# Fitting a minibinder to the strands and loops of a UPF0102 protein

Let's begin with the surface the binder covered. On UPF0102 protein ENS81_13935, from a Planctomycetota bacterium, strand residues met the end of a helix and its following loop to form a hydrophobic patch. Beside it lay basic side chains, an accessible stretch of strand backbone and a loop bearing an aspartate.

Here is the target: MKLSAKARAAEDAAADFLRRRGYKIAQRNFATRLGEIDIVALDDAMVVFVEVKSRSADDFGAPEVAVDKAKRARLRRVAQLFLERHNLTDMPCRFDVIALTRAPSGEGWDIELFQDAF

And here is the starting minibinder, 85 residues long: MSERIKEILKLMLEALKNSDDLLAVVVYFIKILKNLISADIDEETREKARKVYEIFEGSSPEEFFDEDDRKLREKLIKKVEEQIE

Backbone model:
Amino acid sequence: MKLSAKARAAEDAAADFLRRRGYKIAQRNFATRLGEIDIVALDDAMVVFVEVKSRSADDFGAPEVAVDKAKRARLRRVAQLFLERHNLTDMPCRFDVIALTRAPSGEGWDIELFQDAF
Amino acid sequence: MSERIKEILKLMLEALKNSDDLLAVVVYFIKILKNLISADIDEETREKARKVYEIFEGSSPEEFFDEDDRKLREKLIKKVEEQIE
């Protein structure tokens, strides 16, 4: 199943933003039967699991970092599978959230990165 | 060049040439080099470690699993070999 053009554009923008911040993208859309991680990246030697949230400009006051408790637990299990697959279970890891809001001009994104969000 | 950095470079080459998992190689050697750079060592060894560290920071592909690992592996091998010479 392919991402919609809108979802793909947001994830592309997120990946570009992370690269400009010095992250290396290790994998996108790591999927398992337990769930999917949007972006797996390296921040130096730290493995970072990134949740990409795109927000409408109409969503005033929407929580920018909230990942509900059940989803956090699921993402931790998916992350553990990634680490086990690569023999990286001894390495530090972190969960980041990147929130993108379409700029009012219609060009580009307002991007917020929340490191170690959960 | 100290024996410690020479041994690390040899291990890195062996891993780059033989490992099935390039991501793991990259992550572990970044950690090893960062630890060495921070250690109580002579400045010549530290500077070599920094140069090697930059190989992974500057040359690593943006998406390891979505790109041709063979091309990345060959590029990294060549750059590490240049540091041994």
């Amino acid at each position: 199943m392919k991402l919609s053009a809108k979802a793909r554009a947001a994830e592309d923008a997120a990946a570009d933003f992370l690269r400009r911040r010095g992250y290396k993208i290790a994998q996108r859309n790591f999927a398992t039967r337990l769930g999917e991680i949007d972006i797996v990246a390296l921040d130096d030697a730290m493995v970072v699991f990134v949740e990409v949230k795109s927000r409408s400009a109409d969503d005033f006051g929407a929580p920018e970092v909230a990942v509900d408790k059940a989803k956090r637990a699921r993402l931790r299990r998916v992350a553990q599978l990634f680490l086990e697959r690569h023999n990286l279970t001894d390495m530090p890891c972190r969960f980041d959230v990147i929130a993108l809001t379409r700029a009012p001009s219609g060009e580009g994104w307002d991007i917020e990165l929340f490191q170690d969000a959960f | 060049m100290s024996e410690r950095i020479k041994e690390i470079l040899k291990l890195m080459l062996e891993a780059l040439k033989n490992s099935d998992d390039l991501l793991a190689v990259v992550v572990y050697f970044i950690k090893i080099l960062k630890n060495l750079i921070s250690a109580d060592i002579d400045e010549e060894t530290r500077e070599k470690a920094r140069k090697v560290y930059e190989i992974f920071e500057g040359s690593s592909p943006e998406e390891f699993f979505d790109e041709d690992d063979r091309k990345l592996r060959e590029k990294l091998i060549k750059k590490v070999e240049e540091q041994i010479e």

All structures and outcomes here were computed, and none was confirmed by experiment. Each variant was made from the best design so far, which I'll call the current lead, and every swap refers to the binder.

## The hydrophobic patch and its charged border

We start with L23K/K31R, in the binder's second helix. Leu23 rested among the target's Ala26, Leu42, Phe82, His86 and Leu88, while Lys31 lay against target Met91. Grafting these swaps onto the current lead was predicted to loosen its grip greatly. No reliable pose emerged. Burying a charge in that oily patch was probably costly, though the swaps weren't tested separately.

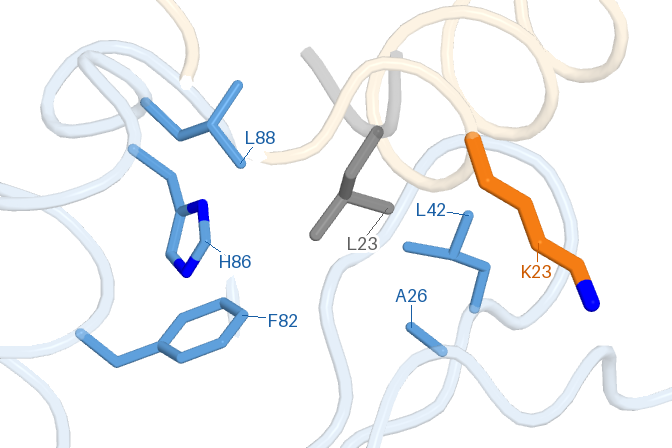
L23K among target Ala26, Leu42, Phe82, His86 and Leu88, with the old side chain gray, the new one orange and target residues blue. In every panel, a dashed line is a polar contact in that particular model; some don't hold up in repeat predictions, and the text doesn't count them.

Next came E57Q/E63D. Binder Glu57, in the third helix, paired with target Lys24 but sat near the like-charged Asp44, and Glu63, in the following loop, formed salt bridges with target Arg19 and Arg28. The substitutions were about neutral for predicted affinity. Gln57 hydrogen-bonded to target Asp44, while the shorter Asp63 kept the bridge to Arg19 alone, so a gain may have offset a loss.

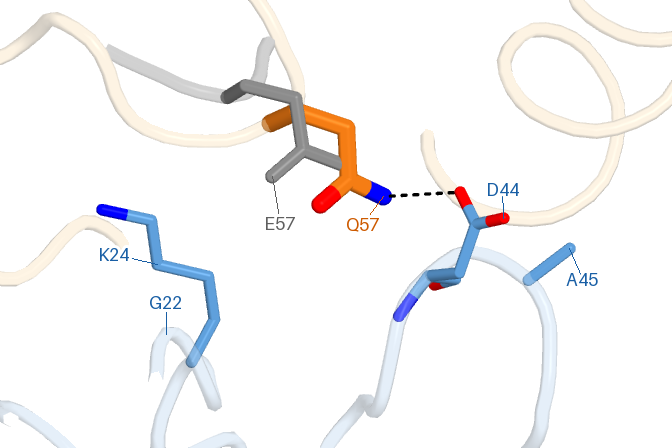
E57Q beside target Lys24 and Asp44.

In K34T/F56Q/F64L, binder Lys34 had formed a salt bridge with target Asp44, while Phe56 and Phe64 only grazed target Lys24 and Ile25, respectively. The combination was strongly unfavorable for modelled binding. The binder could not be placed with confidence, perhaps because the bridge was gone or because the aromatic rings had supported its fold.

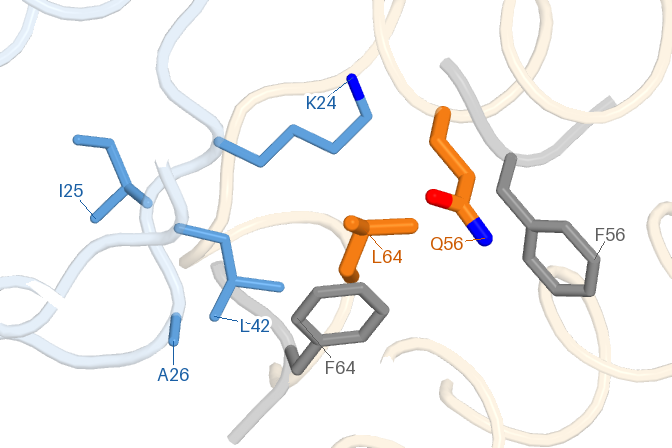
F64L and F56Q, laid onto the earlier design's pose, near target Lys24, Ile25, Ala26 and Leu42.

## The target's helix end and adjoining loop

Y28F/E63D shortened that arginine-binding glutamate again and changed binder Tyr28, which hydrogen-bonded to the backbone of target Asn87 and leaned on Leu88 and Met91. The predicted grip became far looser, and the pose was uncertain. Since E63D had been tolerated in other company, I suspect the missing tyrosine hydroxyl.

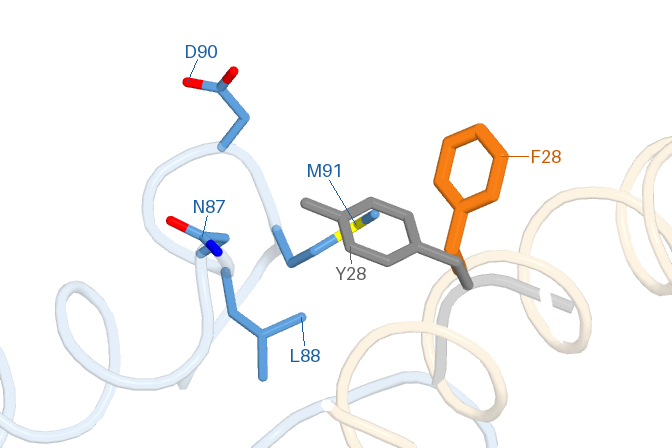
Y28F beside target Asn87, Leu88, Asp90 and Met91.

A24T/K34A changed binder Ala24, which brushed target His86 and Leu88, and Lys34, the partner of target Asp44. These substitutions sharply reduced computed affinity. Without a trustworthy pose, crowding by the branched threonine and loss of the salt bridge both remained plausible causes.

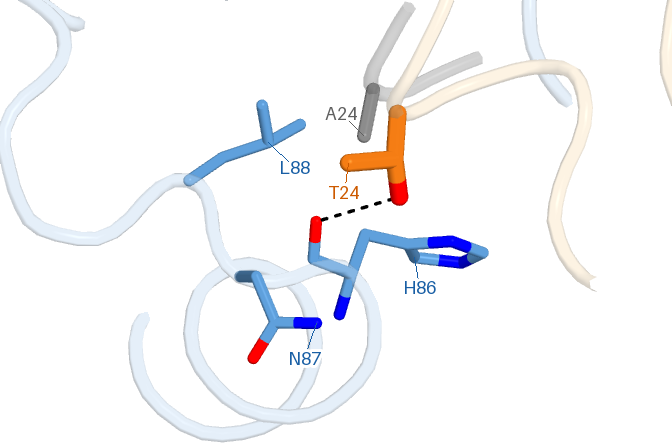
A24T near target His86, Asn87 and Leu88.

What about D21L/D66N? Binder Asp21, in a loop, touched and hydrogen-bonded to target His86, whereas Asp66, in the fourth helix, had no lasting contact. The pair was highly unfavorable for predicted binding and gave no convincing complex. A leucine side chain cannot make that hydrogen bond, which may account for some of the loss.

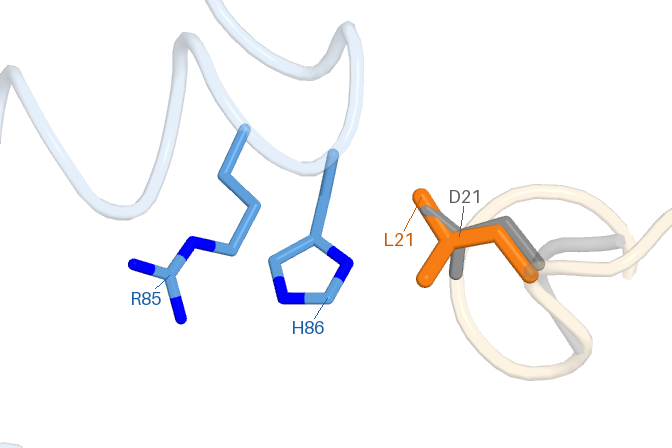
D21L, laid onto the earlier design's pose, near target Arg85 and His86.

## The strand and its neighbors

E57Y/F64M replaced binder Glu57, between target Lys24 and Asp44, and Phe64, which skimmed target Ile25. Grafting them on left the modelled grip essentially unchanged. Tyr57 hydrogen-bonded to the target backbone at Gly22, Leu42 and Asp44, and Met64 met target Lys24. Those gains may simply have balanced the lost salt bridge and the lost contact between binder Ile30 and target Asp44.

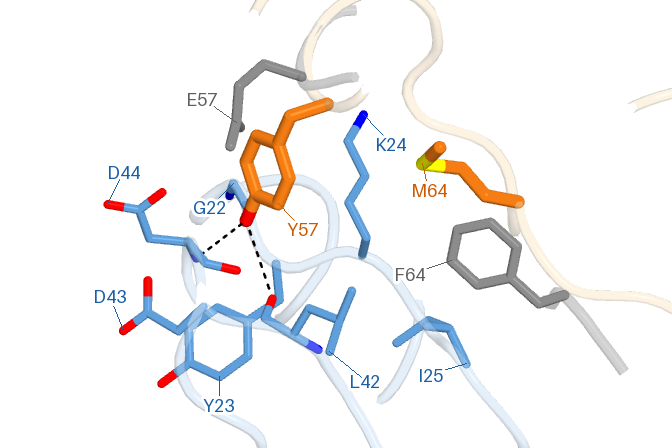
E57Y and F64M around target Gly22, Lys24, Ile25, Leu42 and Asp44.

F56Q/E63Q changed binder Phe56, only just touching target Lys24, and Glu63, bridged to target Arg19 and Arg28. The substitutions reduced expected affinity. Neither glutamine held a steady contact, and binder Glu57 lost its bridge to Lys24, so weaker charge pairing was a likely cause.

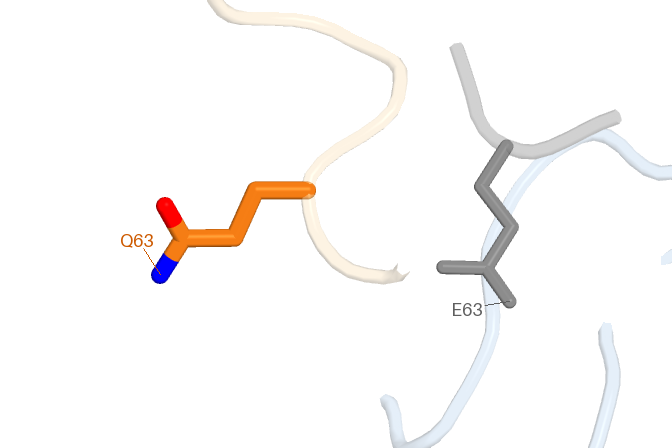
E63Q, with the old binder laid onto the new pose and no target residue near enough to draw.

In L23F/F65Q, binder Leu23 had occupied the hydrophobic patch, and the loop residue Phe65 had touched target Ala26. The pair was favorable for predicted binding and became the current lead. Phe23 lay against target Ala26, Leu42, Phe82 and Leu88, while Gln65 made no lasting contact. Binder Ala24 settled onto Leu88 and Phe64 gained a backbone hydrogen bond with target Ile25, although Glu57 lost its salt bridge. The ring may have filled the patch better, or the loop may have lain better along the strand.

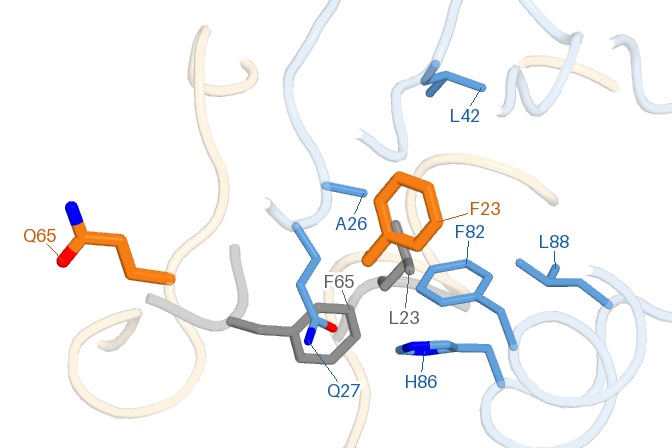
L23F and F65Q with target Ala26, Leu42, Phe82 and Leu88.

On that new background came Y53A/E62V. Binder Tyr53 hydrogen-bonded to target Asp44, and Glu62 touched target Arg19 while pairing backbone to backbone with Ile25. Adding these swaps loosened the predicted grip. Ala53 no longer reached the target, and Val62 touched target Lys24 instead, so lost hydrogen bonding at either site could have been responsible.

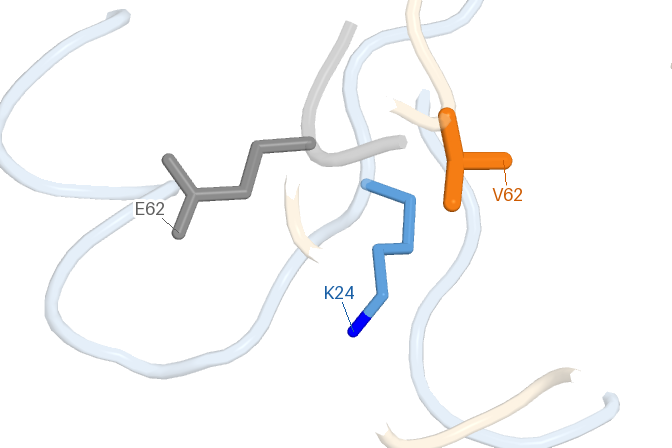
E62V beside target Lys24, with the old binder laid onto the new pose.

## The surface under the binder's second and third helices

Y28W/Y53K replaced binder Tyr28, now hydrogen-bonded to target Asp90 as well as Asn87, and Tyr53, bonded to target Asp44. The substitutions greatly reduced modelled affinity. Trp28 kept the bond to Asn87 but not Asp90, Lys53 formed a salt bridge with Asp44, and binder Phe64 lost its backbone bond to target Ile25. Perhaps the binder shifted in a way the new bridge couldn't repay.

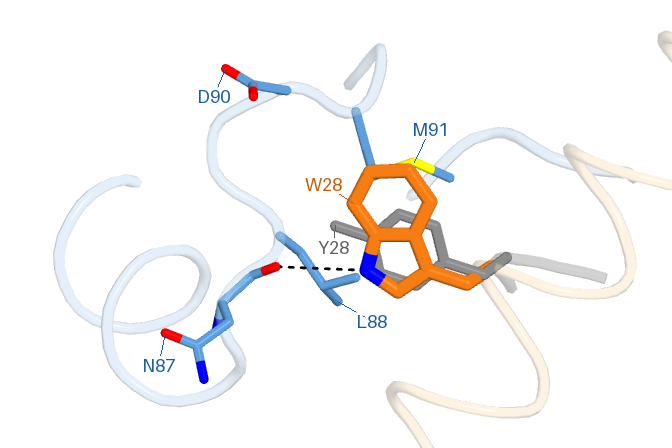
Y28W beside target Asn87, Leu88, Asp90 and Met91.

F23W/E62Q changed binder Phe23 in the hydrophobic patch and Glu62 beside target Arg19 and Ile25. It was very unfavorable for computed binding. Yet Gln62 kept those contacts, and Trp23 kept its predecessor's partners and added target Val47, while binder Phe64 slipped off target Ala26. The contacts don't explain so large a drop, though tryptophan may have been too bulky.

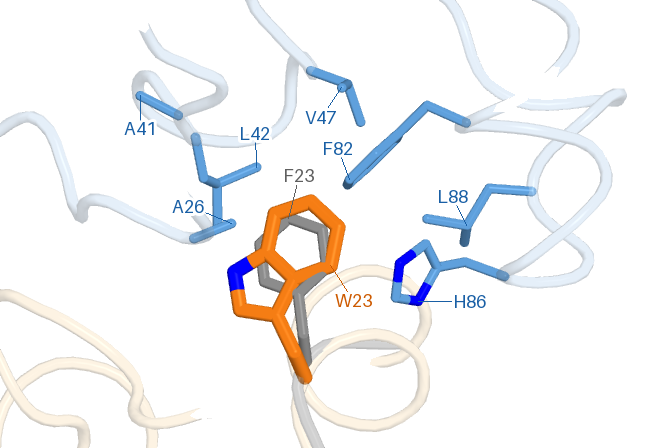
F23W among target Ala26, Leu42, Val47, Phe82 and Leu88.

Now consider V27A/Y28K/K31L, all in the second helix. Binder Val27 touched target Leu42, Leu88 and Met91, Tyr28 lay along the target's Asn87 loop, and Lys31 met target Ala45 and Met91. Grafting this set on greatly improved the predicted grip, and it became the current lead. Ala27 touched only Leu42, Lys28 preserved the hydrogen bond to Asn87's backbone, and Leu31 covered Ala45 and Met91. Less bulk may have let the helix seat more comfortably, but I can't credit any single swap.

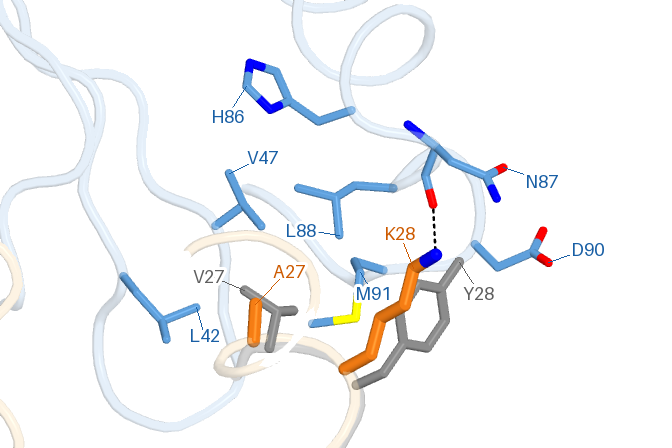
Y28K and V27A near target Leu42, Asn87, Leu88 and Met91.

F56V/E57Q followed. Binder Phe56 still only grazed target Lys24, while Glu57 bonded to Lys24 through its backbone and remained near target Asp44. The substitutions enhanced predicted affinity, and both were carried forward. Val56 had no steady contact, but Gln57 hydrogen-bonded to Lys24 and Asp44. In the binder's loop, Glu62 gained a backbone bond to target Ile25, and Glu63 a bridge to Arg19. Relieving charge repulsion plausibly helped, although E57Q had brought no net gain alongside E63D.

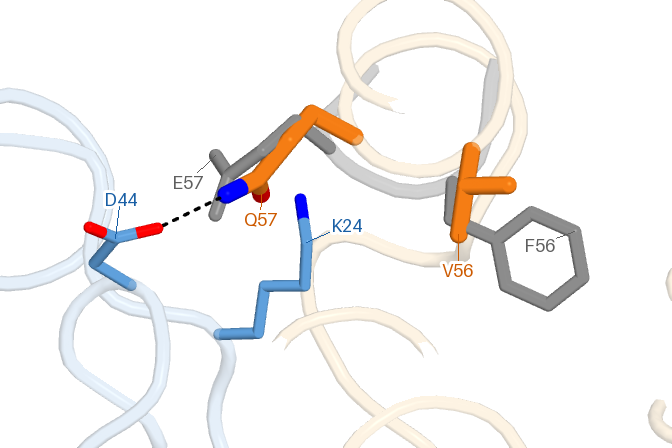
E57Q and F56V beside target Lys24 and Asp44.

A27F/K34Y replaced binder Ala27, on target Leu42, and Lys34, bridged to target Asp44. The pair was strongly unfavorable for modelled binding. Phe27 reached target Ala26, Ala41, Leu42 and Leu88, while binder Phe23 lost hold of the last two. Tyr34 touched target Ala45, with no salt bridge. The phenylalanines may have competed for the patch, and the lost charge may have added to the cost.

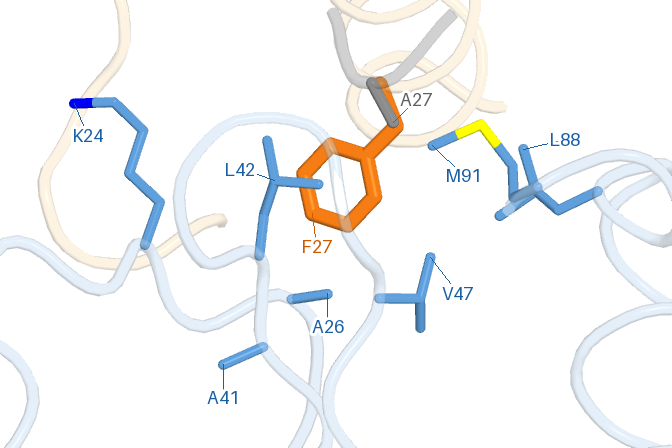
A27F among target Ala26, Ala41, Leu42 and Leu88.

V25A/I30A trimmed binder Val25, which had no regular target partner, and Ile30, which rested on target Ala45. These swaps loosened the computed grip. Ala30 still touched Ala45, but binder Gln57 lost its side-chain bonds to target Lys24 and Asp44, suggesting that the larger residues had helped position the neighboring helix.

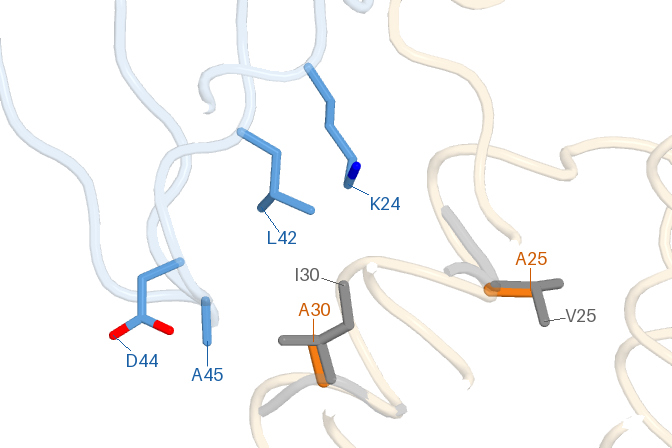
I30A and V25A with target Lys24, Leu42, Asp44 and Ala45.

L31E/E62Q changed binder Leu31, against target Ala45 and Met91, and Glu62, against target Arg19 and Ile25. The substitutions were roughly neutral for predicted affinity, so the current lead stayed. Glu31 kept the same partners, and Gln62 left Arg19 but retained its backbone bond to Ile25. Position 31 was perhaps exposed enough to tolerate a charge.

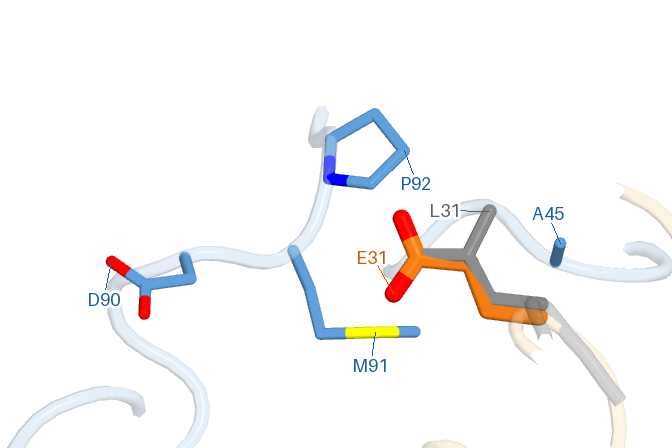
L31E near target Ala45, Asp90, Met91 and Pro92.

## The interface as a whole

The best design carried L23F/V27A/Y28K/K31L/F56V/E57Q/F65Q. It had a confidently modelled interface and was predicted to bind far better than the start.

Here is its sequence: MSERIKEILKLMLEALKNSDDLFAVVAKFILILKNLISADIDEETREKARKVYEIVQGSSPEEFQDEDDRKLREKLIKKVEEQIE

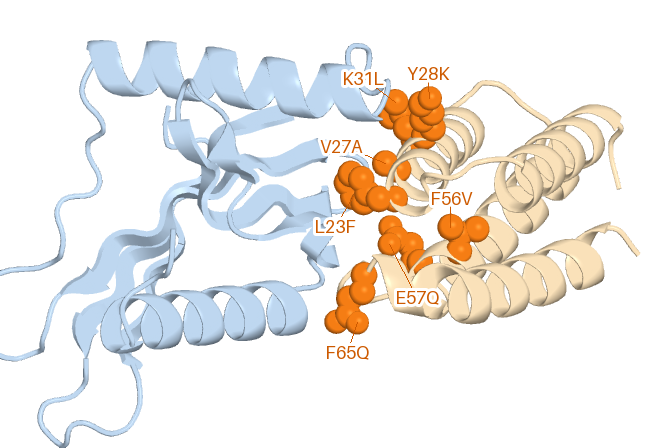
The final complex, with the target pale blue, the binder pale orange and side chains that differ from the start as orange spheres.

So what did this target want from a binder? Swaps always came in groups, so each preference is an inference. At the hydrophobic patch, the predictions favored phenylalanine at binder position 23, with small alanines at 24 and 27. Around it, they favored Asp21 bonding to target His86, Lys28 reaching the backbone of target Asn87, and Ile30 and Leu31 over target Ala45, with some latitude at 31.

On the polar side, they favored surrounding target Asp44 with hydrogen-bond donors: binder Lys34, Tyr53 and a neutral Gln57. They also favored a loop whose backbone paired with target Ile25 at binder positions 62 and 64, with an acid at 63 facing the target's arginines.

As for what to avoid, the predictions went against variants that put lysine or tryptophan at binder position 23, placed a large ring at 27, trimmed Val25 and Ile30 together, or gave up Asp21, Lys34 or Tyr53.